The starting design was an antibody Fv against a HicA family toxin of a type II toxin-antitoxin system from Planctomycetota.

Target sequence: MKEQVSFEEVLELFESHGWKLQKIYESYRVFVKQGELPWLIPVHDKKVDAEYVKKFKEFLEDRGEIQGT

Starting design: VH: EVQLVESGGGLVQPGGSLRLSCAASGFTLRRYIIHWVRQAPGKGLEWVGLIKPRRGLTIYDPKFQDRATISADNSKNTAYLQMNSLRAEDTAVYYCARLSKHDPAYWGQGTLVTVSS VL: DIQMTQSPSSLSASVGDRVTITCRASRDLKGELNWYQQKPGKAPKVLIYYTFVLLEGVPSRFSGSGSGTDYTLTISSLQPEDFATYYCLQNDSDSGTFGQGTKVEIK

Predicted starting complex, target first:
Amino acid sequence: MKEQVSFEEVLELFESHGWKLQKIYESYRVFVKQGELPWLIPVHDKKVDAEYVKKFKEFLEDRGEIQGT
Amino acid sequence: EVQLVESGGGLVQPGGSLRLSCAASGFTLRRYIIHWVRQAPGKGLEWVGLIKPRRGLTIYDPKFQDRATISADNSKNTAYLQMNSLRAEDTAVYYCARLSKHDPAYWGQGTLVTVSS
Amino acid sequence: DIQMTQSPSSLSASVGDRVTITCRASRDLKGELNWYQQKPGKAPKVLIYYTFVLLEGVPSRFSGSGSGTDYTLTISSLQPEDFATYYCLQNDSDSGTFGQGTKVEIK
Repeated sequence: MKEQVSFEEVLELFESHGWKLQKIYESYRVFVKQGELPWLIPVHDKKVDAEYVKKFKEFLEDRGEIQGT
Repeated sequence: EVQLVESGGGLVQPGGSLRLSCAASGFTLRRYIIHWVRQAPGKGLEWVGLIKPRRGLTIYDPKFQDRATISADNSKNTAYLQMNSLRAEDTAVYYCARLSKHDPAYWGQGTLVTVSS
Repeated sequence: DIQMTQSPSSLSASVGDRVTITCRASRDLKGELNWYQQKPGKAPKVLIYYTFVLLEGVPSRFSGSGSGTDYTLTISSLQPEDFATYYCLQNDSDSGTFGQGTKVEIK
């Protein structure tokens, strides 16, 4: 069974870092932030594969948003 | 400005090796995935592999797995591609690039490697 | 692992024509597909990220669409400067795979 996270938690995570849900494209929720390329997050039954949360947090770390730069 | 500059190309004999450099400026190499891509004259783009310099993780196209090594020196802000056992079909322009799905893409100008007797 | 097939391999078209290039993958790309343009003697440059996101400065005649395994690049009104070879790229975190390219020639 793949680990899943509620979309509500994912939305909160993205919004807390200045990303906003711009639109829905098929199963994808499209998150945008000025100066960044969008994130496409597939959602099924209001759930998101936890791997997307892991990858987004790694991205934030690389940008210096959740660890100091 | 963000730049990637390849160097180390030139003429190499069959069976020889190449070691190419990819010097980065305008960004911290350690924080980005760096890809190596090549293109034989008149042919399409061919992905060789990538490095995630922060962790030192490397991933290769299986075609190159046994004879290619990608590395990085974060103190020099530079990535490297080493290839051994070169053949004529390895003649190509070699590019380094940022190609990550979430990062703006940047390509170097390329460096030509010619494998010929 | 992933196999990427572009269609057509080449095409000839007149200025003003609508041009459509397709890319088919051997597995679901989840929209993670970029389009690149390469002119002779130059490094490739990205046109489109994530199926449909145009890079700033890319003319609006370029558009992208698709999902799953099937993706399309469209040039709505071909211009002389669009003579180039176009590549799709899948760049999952564990690999990069280019399509074989589509050469667009201006009649």

Numbering is sequential along each chain, and binder residues are marked VH or VL. Every structure and binding outcome here was predicted rather than measured.

VH Arg54 and Asp103 formed salt bridges with the target's helical Glu61 and Arg63, while VH His102 lay against target Trp39 and Phe59. VL Tyr49, Tyr50, Phe52 and Val53 covered a neighboring loop and strand surface made of target Leu37, Pro38, Leu40 and Tyr25.

## Variant 1

VH K52R, VL G31H and VL V53I were introduced together. VH Lys52 had no stable contact, VL Gly31 grazed target Tyr28, and VL Val53 rested on target Pro38.

The variant was a keeper, predicted to bind better than the start, and became the current lead. VH Arg52 formed a salt bridge with target Asp62, VL His31 hydrogen-bonded to Tyr28, and VL Ile53 met target Leu40. VH His102 also gained a backbone hydrogen bond with target Leu37. Longer reach may have helped at any of the three positions.

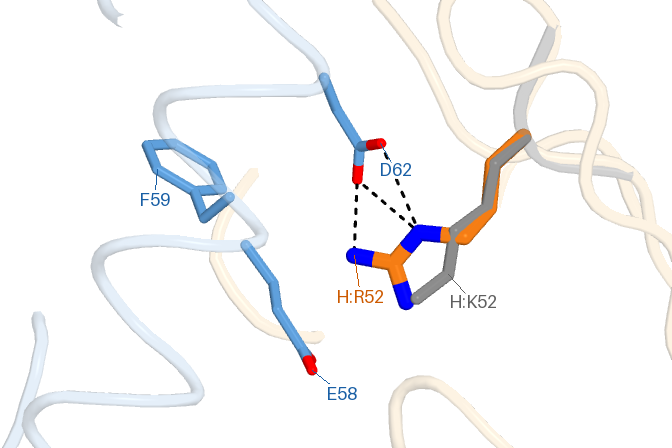
VH K52R near target Glu58, Phe59 and Asp62, with the old binder laid onto the new pose (old side chain gray, new orange, target residues blue). In every panel, a dashed line is a polar contact in that particular model; some don't hold up in repeat predictions, and the text doesn't count them.

## Variant 2

VH R30W replaced an arginine that brushed target Asp62. VH H102W replaced a histidine that hydrogen-bonded to target Leu37, Pro38 and Trp39 and packed against Trp39 and Phe59.

Following these replacements, the binder was expected to bind less tightly than the current lead. VH Trp30 remained peripheral. VH Trp102 contacted target Trp39, Lys55 and Phe59 but made none of the histidine's hydrogen bonds, suggesting that bulk was a poor substitute for polar fit.

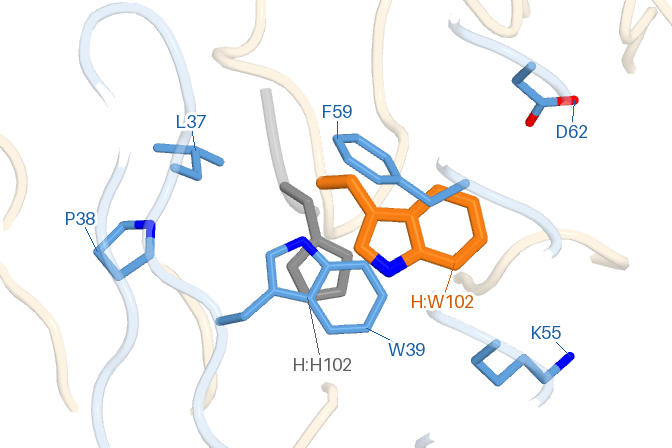
VH H102W with target Leu37, Pro38, Trp39, Lys55, Phe59 and Asp62.

## Variant 3

VH Y32S shortened a tyrosine lying against target Arg63, and VL S93V replaced a serine in light contact with target Glu58.

The pair seemed strongly unfavorable to predicted binding, and no reliable complex emerged. Losing a ring beside arginine or a hydroxyl beside glutamate could each have mattered, but there were no contacts to check.

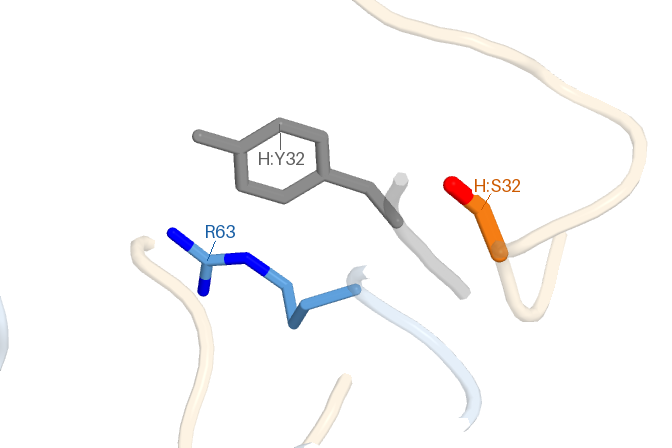
VH Y32S beside target Arg63.

## Variant 4

VH R54M replaced an arginine that lay along target Asp62, Arg63 and Gly64 and hydrogen-bonded to the Asp62 backbone. VL Y50V replaced a tyrosine that packed against target Leu40 and hydrogen-bonded to its backbone.

Computationally, this binder compared unfavorably with the current lead. VH Met54 and VL Val50 still touched Asp62 and Leu40, respectively, but neither side chain could supply the old hydrogen bond. VH His102 also lost its bonds to target Leu37 and Pro38. Nonpolar contact alone apparently fell short.

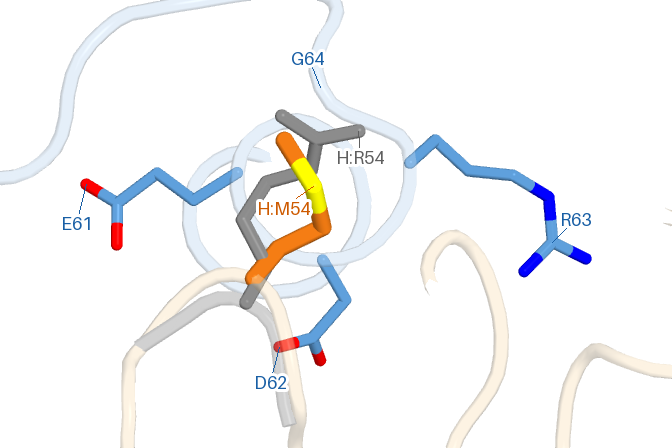
VH R54M with target Glu61, Asp62, Arg63 and Gly64.

## Variant 5

This variant combined VH R55Q, VL Y49L and VL L55V. VH Arg55 had a salt bridge with target Glu61, framework VL Tyr49 covered target Leu37 and Pro38, and VL Leu55 touched Leu37.

It was dropped, with weaker predicted binding. VH Gln55 exchanged the salt bridge for a hydrogen bond to target Asp62, VL Leu49 only skimmed Leu37, and VL Val55 made no lasting contact. The lost charge and thinner loop coverage were both plausible causes.

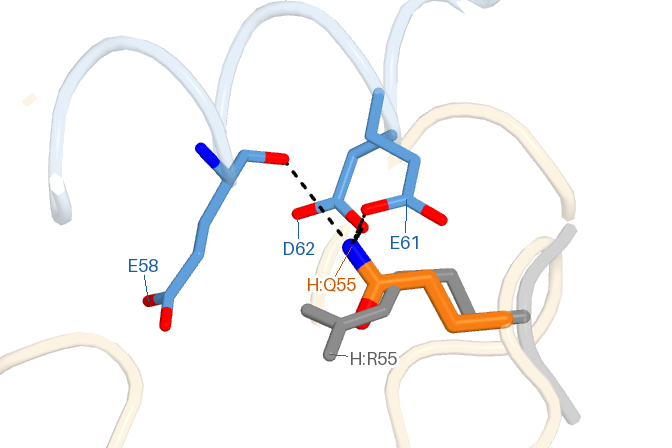
VH R55Q near target Glu58, Glu61 and Asp62.

## Variant 6

VH R55Y replaced the arginine paired with target Glu61, and VH P104R replaced a proline at the edge of target Gly35, Glu36 and Leu37.

With these replacements, the binder was expected to bind far less tightly, and it could not be placed with confidence. Tyrosine cannot form the salt bridge, and removing proline may have loosened CDR-H3, but neither explanation could be confirmed.

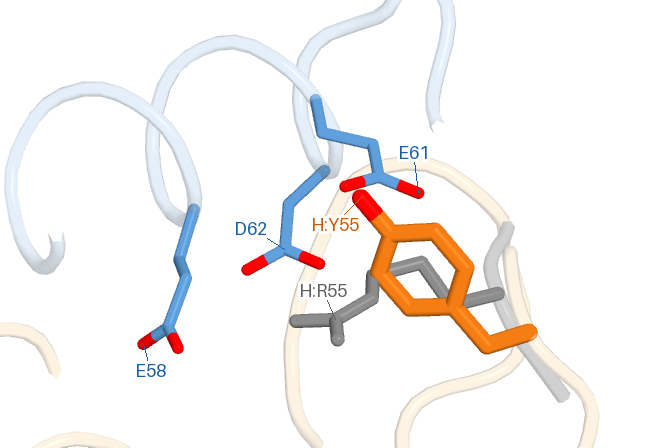
VH R55Y near target Glu58, Glu61 and Asp62, with the variant laid onto the earlier design's pose.

## Variant 7

VH R55K was tried alone, at the arginine that packed against target Glu61 and formed a salt bridge with it.

The replacement appeared favorable to predicted binding and was carried forward in the current lead. VH Lys55 kept both interactions, so the contacts did not explain the gain. Its smaller charged tip may simply have fitted better.

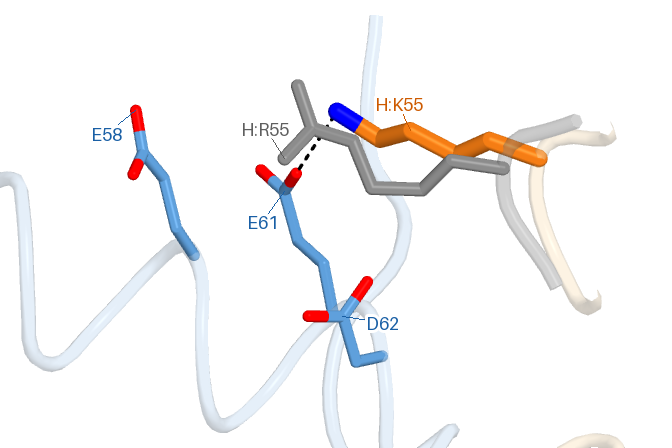
VH R55K near target Glu58, Glu61 and Asp62.

## Variant 8

The replacements were VH I33W, VH K55R and VL S93N. VH Ile33 grazed target Asp62, VH Lys55 paired with target Glu61, and VL Ser93 now hydrogen-bonded to target Glu58.

In the calculations, this binder fared much worse than the current lead. VH Trp33 gained a hydrogen bond to Asp62 and VH Arg55 kept the salt bridge, but VL Asn93 disengaged, and VH His102 lost its bonds to target Leu37 and Pro38. The bulky tryptophan may have shifted the fit, although the variant also reversed the favorable lysine replacement.

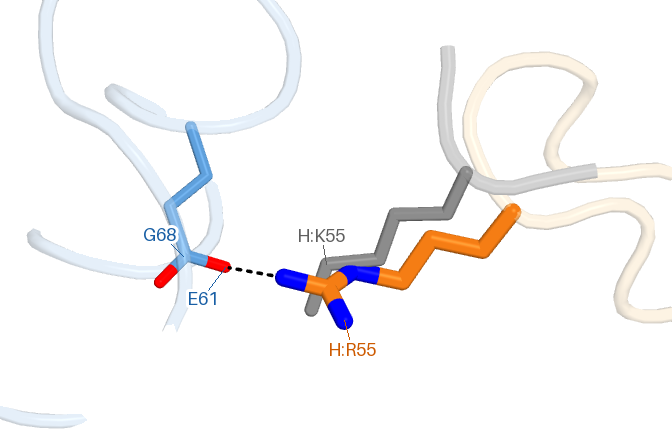
VH K55R with target Glu61 and Gly68.

## Variant 9

VH R54Y, VH S100Y and VL Y49V were combined. VH Arg54 hydrogen-bonded to the target Asp62 backbone and touched Gly64, VH Ser100 brushed target Leu37, and VL Tyr49 covered target Leu37 and Pro38.

The variant was dropped, predicted to bind far worse. VH Tyr54 lay against target Glu61 and Asp62 without the hydrogen bond, VH Tyr100 reached target Phe59, and VL Val49 scarcely met Leu37. The new aromatic contacts apparently could not offset the losses, which included VH His102's bond to Pro38.

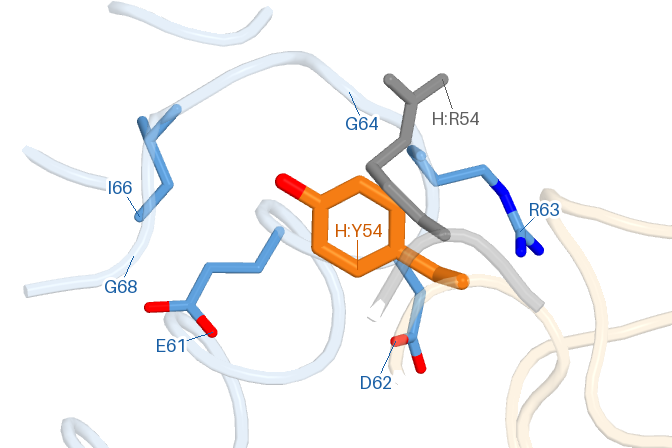
VH R54Y with target Glu61, Asp62, Arg63, Gly64, Ile66 and Gly68.

## Variant 10

VH R30Y replaced the arginine at the fringe of target Asp62. VH Y32L and VL Y49N replaced the tyrosines resting on target Arg63 and on target Leu37 and Pro38, respectively.

After these changes, the binder was expected to hold the target far less tightly, and the prediction settled on no dependable arrangement. Removing two contacting rings was a plausible cause, though neither was tested alone.

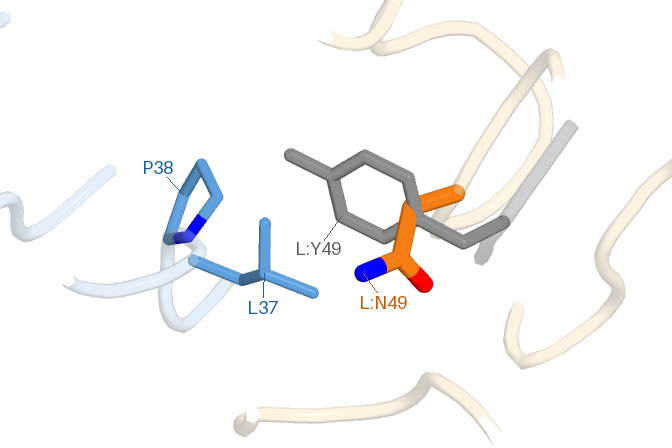
VL Y49N beside target Leu37 and Pro38.

## Variant 11

VH R31S replaced an arginine that packed against and hydrogen-bonded with target Arg63, bringing two positive charges close. VL D94Y replaced an aspartate with no consistent target contact.

Together they seemed favorable to predicted binding, and both entered the current lead. VH Ser31 still touched Arg63, without the like-charge pairing, while VL Tyr94 packed against target Glu58 and hydrogen-bonded to it. Either change may have outweighed the losses, which included VL Asp92's salt bridge with target Lys55 and VL Ser93's bond to Glu58.

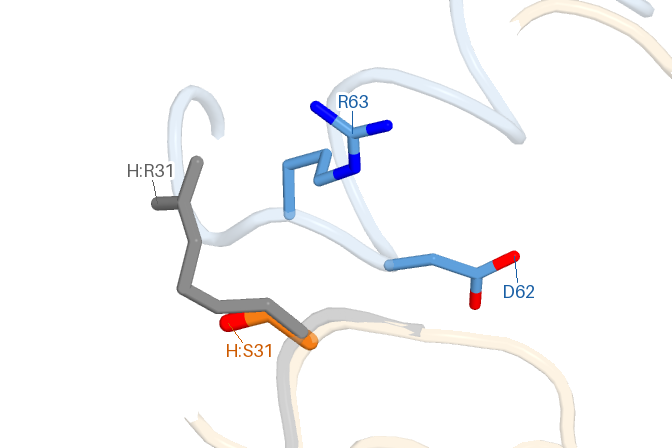
VH R31S near target Asp62 and Arg63.

## Variant 12

VL E32H, the only replacement, changed a glutamate that formed a salt bridge with target Lys55.

Computationally, the binder compared very unfavorably with the current lead. VL His32 merely grazed target Tyr52, and VH His102 lost its bonds to target Leu37 and Pro38. Histidine cannot supply a negative charge, so the broken salt bridge was the likely cause, perhaps unsettling the rest of the interface.

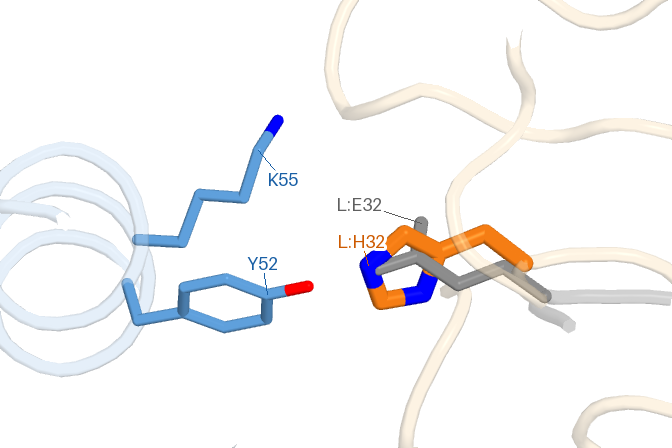
VL E32H with target Tyr52 and Lys55.

## Variant 13

This variant carried VH I33W, VH H102N and VL F52Y. VH Ile33 brushed target Asp62, and VL Phe52 lay on target Tyr25 and Leu40. VH His102 hydrogen-bonded to the target backbone at Leu37 and Pro38 and packed against Trp39 and Phe59.

It was dropped, with much weaker modelled binding. VH Trp33 again bonded to Asp62 and VL Tyr52 kept the phenylalanine's contacts, but VH Asn102 retained only Trp39. The contacts pointed toward the missing histidine without isolating it.

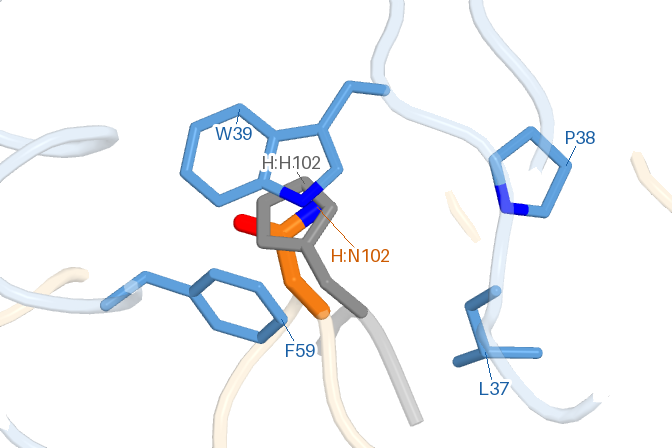
VH H102N with target Leu37, Pro38, Trp39 and Phe59.

## Variant 14

VH H102N and VL F52Y were tried without the tryptophan, replacing the histidine against target Leu37 to Trp39 and Phe59, and the phenylalanine on target Tyr25 and Leu40.

This binder too was expected to bind far less tightly, and its placement was unresolved. The pair was therefore enough for a large predicted loss without VH I33W.

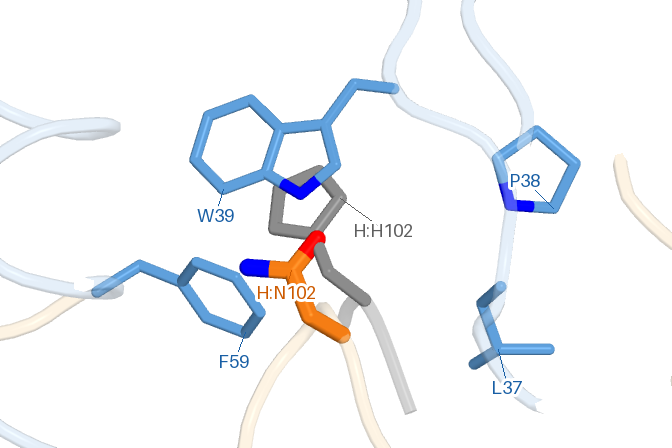
VH H102N shown against target Leu37, Pro38, Trp39 and Phe59.

## Variant 15

VH H102N, at that same histidine, was paired with VH K55R, at the lysine bridging to target Glu61.

The combination appeared unfavorable to predicted binding, though less severely than the previous two. VH Arg55 kept the salt bridge. VH Asn102 held target Pro38 and Trp39 but missed Leu37 and Phe59, suggesting that it reproduced only part of the histidine's role. The return to arginine could also have contributed.

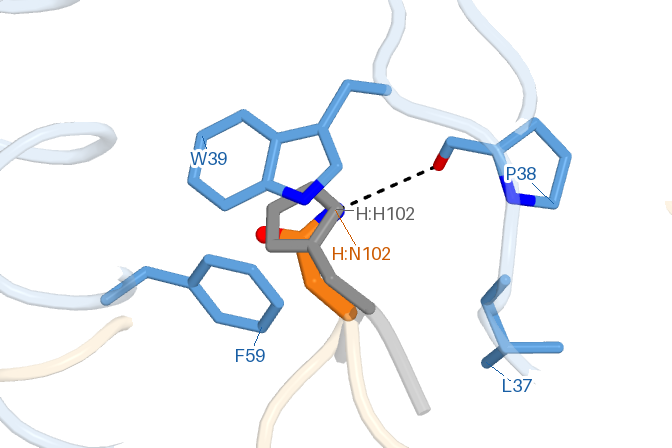
VH H102N near target Leu37, Pro38, Trp39 and Phe59.

## What the predictions favored

Variant 11 was the best design overall, with a confidently modelled interface and far better predicted binding than the start. It carried VH R31S, K52R and R55K, and VL G31H, V53I and D94Y.

Final design: VH: EVQLVESGGGLVQPGGSLRLSCAASGFTLRSYIIHWVRQAPGKGLEWVGLIRPRKGLTIYDPKFQDRATISADNSKNTAYLQMNSLRAEDTAVYYCARLSKHDPAYWGQGTLVTVSS VL: DIQMTQSPSSLSASVGDRVTITCRASRDLKHELNWYQQKPGKAPKVLIYYTFILLEGVPSRFSGSGSGTDYTLTISSLQPEDFATYYCLQNDSYSGTFGQGTKVEIK

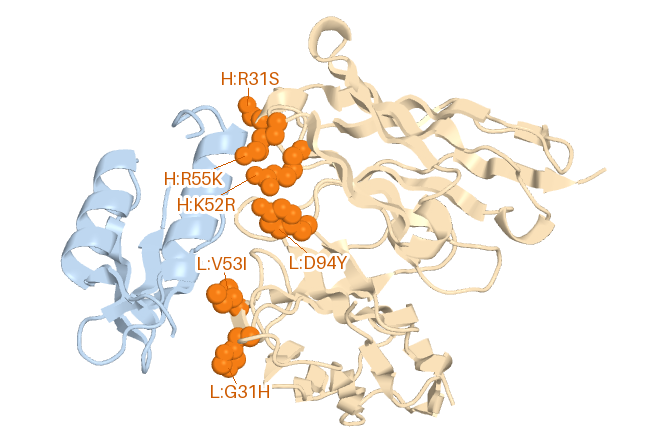
The final complex, with the target pale blue, the binder pale orange and side chains that differ from the start as orange spheres.

The predictions favored matching charges along the target's helix: VL Glu32 opposite Lys55, VH Lys55 opposite Glu61, VH Arg52 opposite Asp62 and VH Asp103 opposite Arg63. Single replacements supported only the first two, favoring glutamate over histidine and lysine over arginine. The best design also placed VH Ser31 and Tyr32 against target Arg63, and used VH Arg54 to bond to the target Asp62 backbone.

At the center, they favored VH His102, whose compact polar ring fitted against target Trp39 and Phe59 while the residue bonded to the Leu37 and Pro38 backbone. The target's nonpolar patch of Tyr25, Leu37, Pro38 and Leu40 suited aromatic VL Tyr49, Tyr50 and Phe52 and aliphatic VL Ile53 and Leu55. VL His31 and Tyr94 added hydrogen-bonding rings at target Tyr28 and Glu58.

The clearest change to avoid was removing the acid at VL 32. Changes disfavored in combination included replacing VH His102, Arg54 or Tyr32, shrinking VL Tyr49, neutralizing VH 55 and placing tryptophan at VH 33.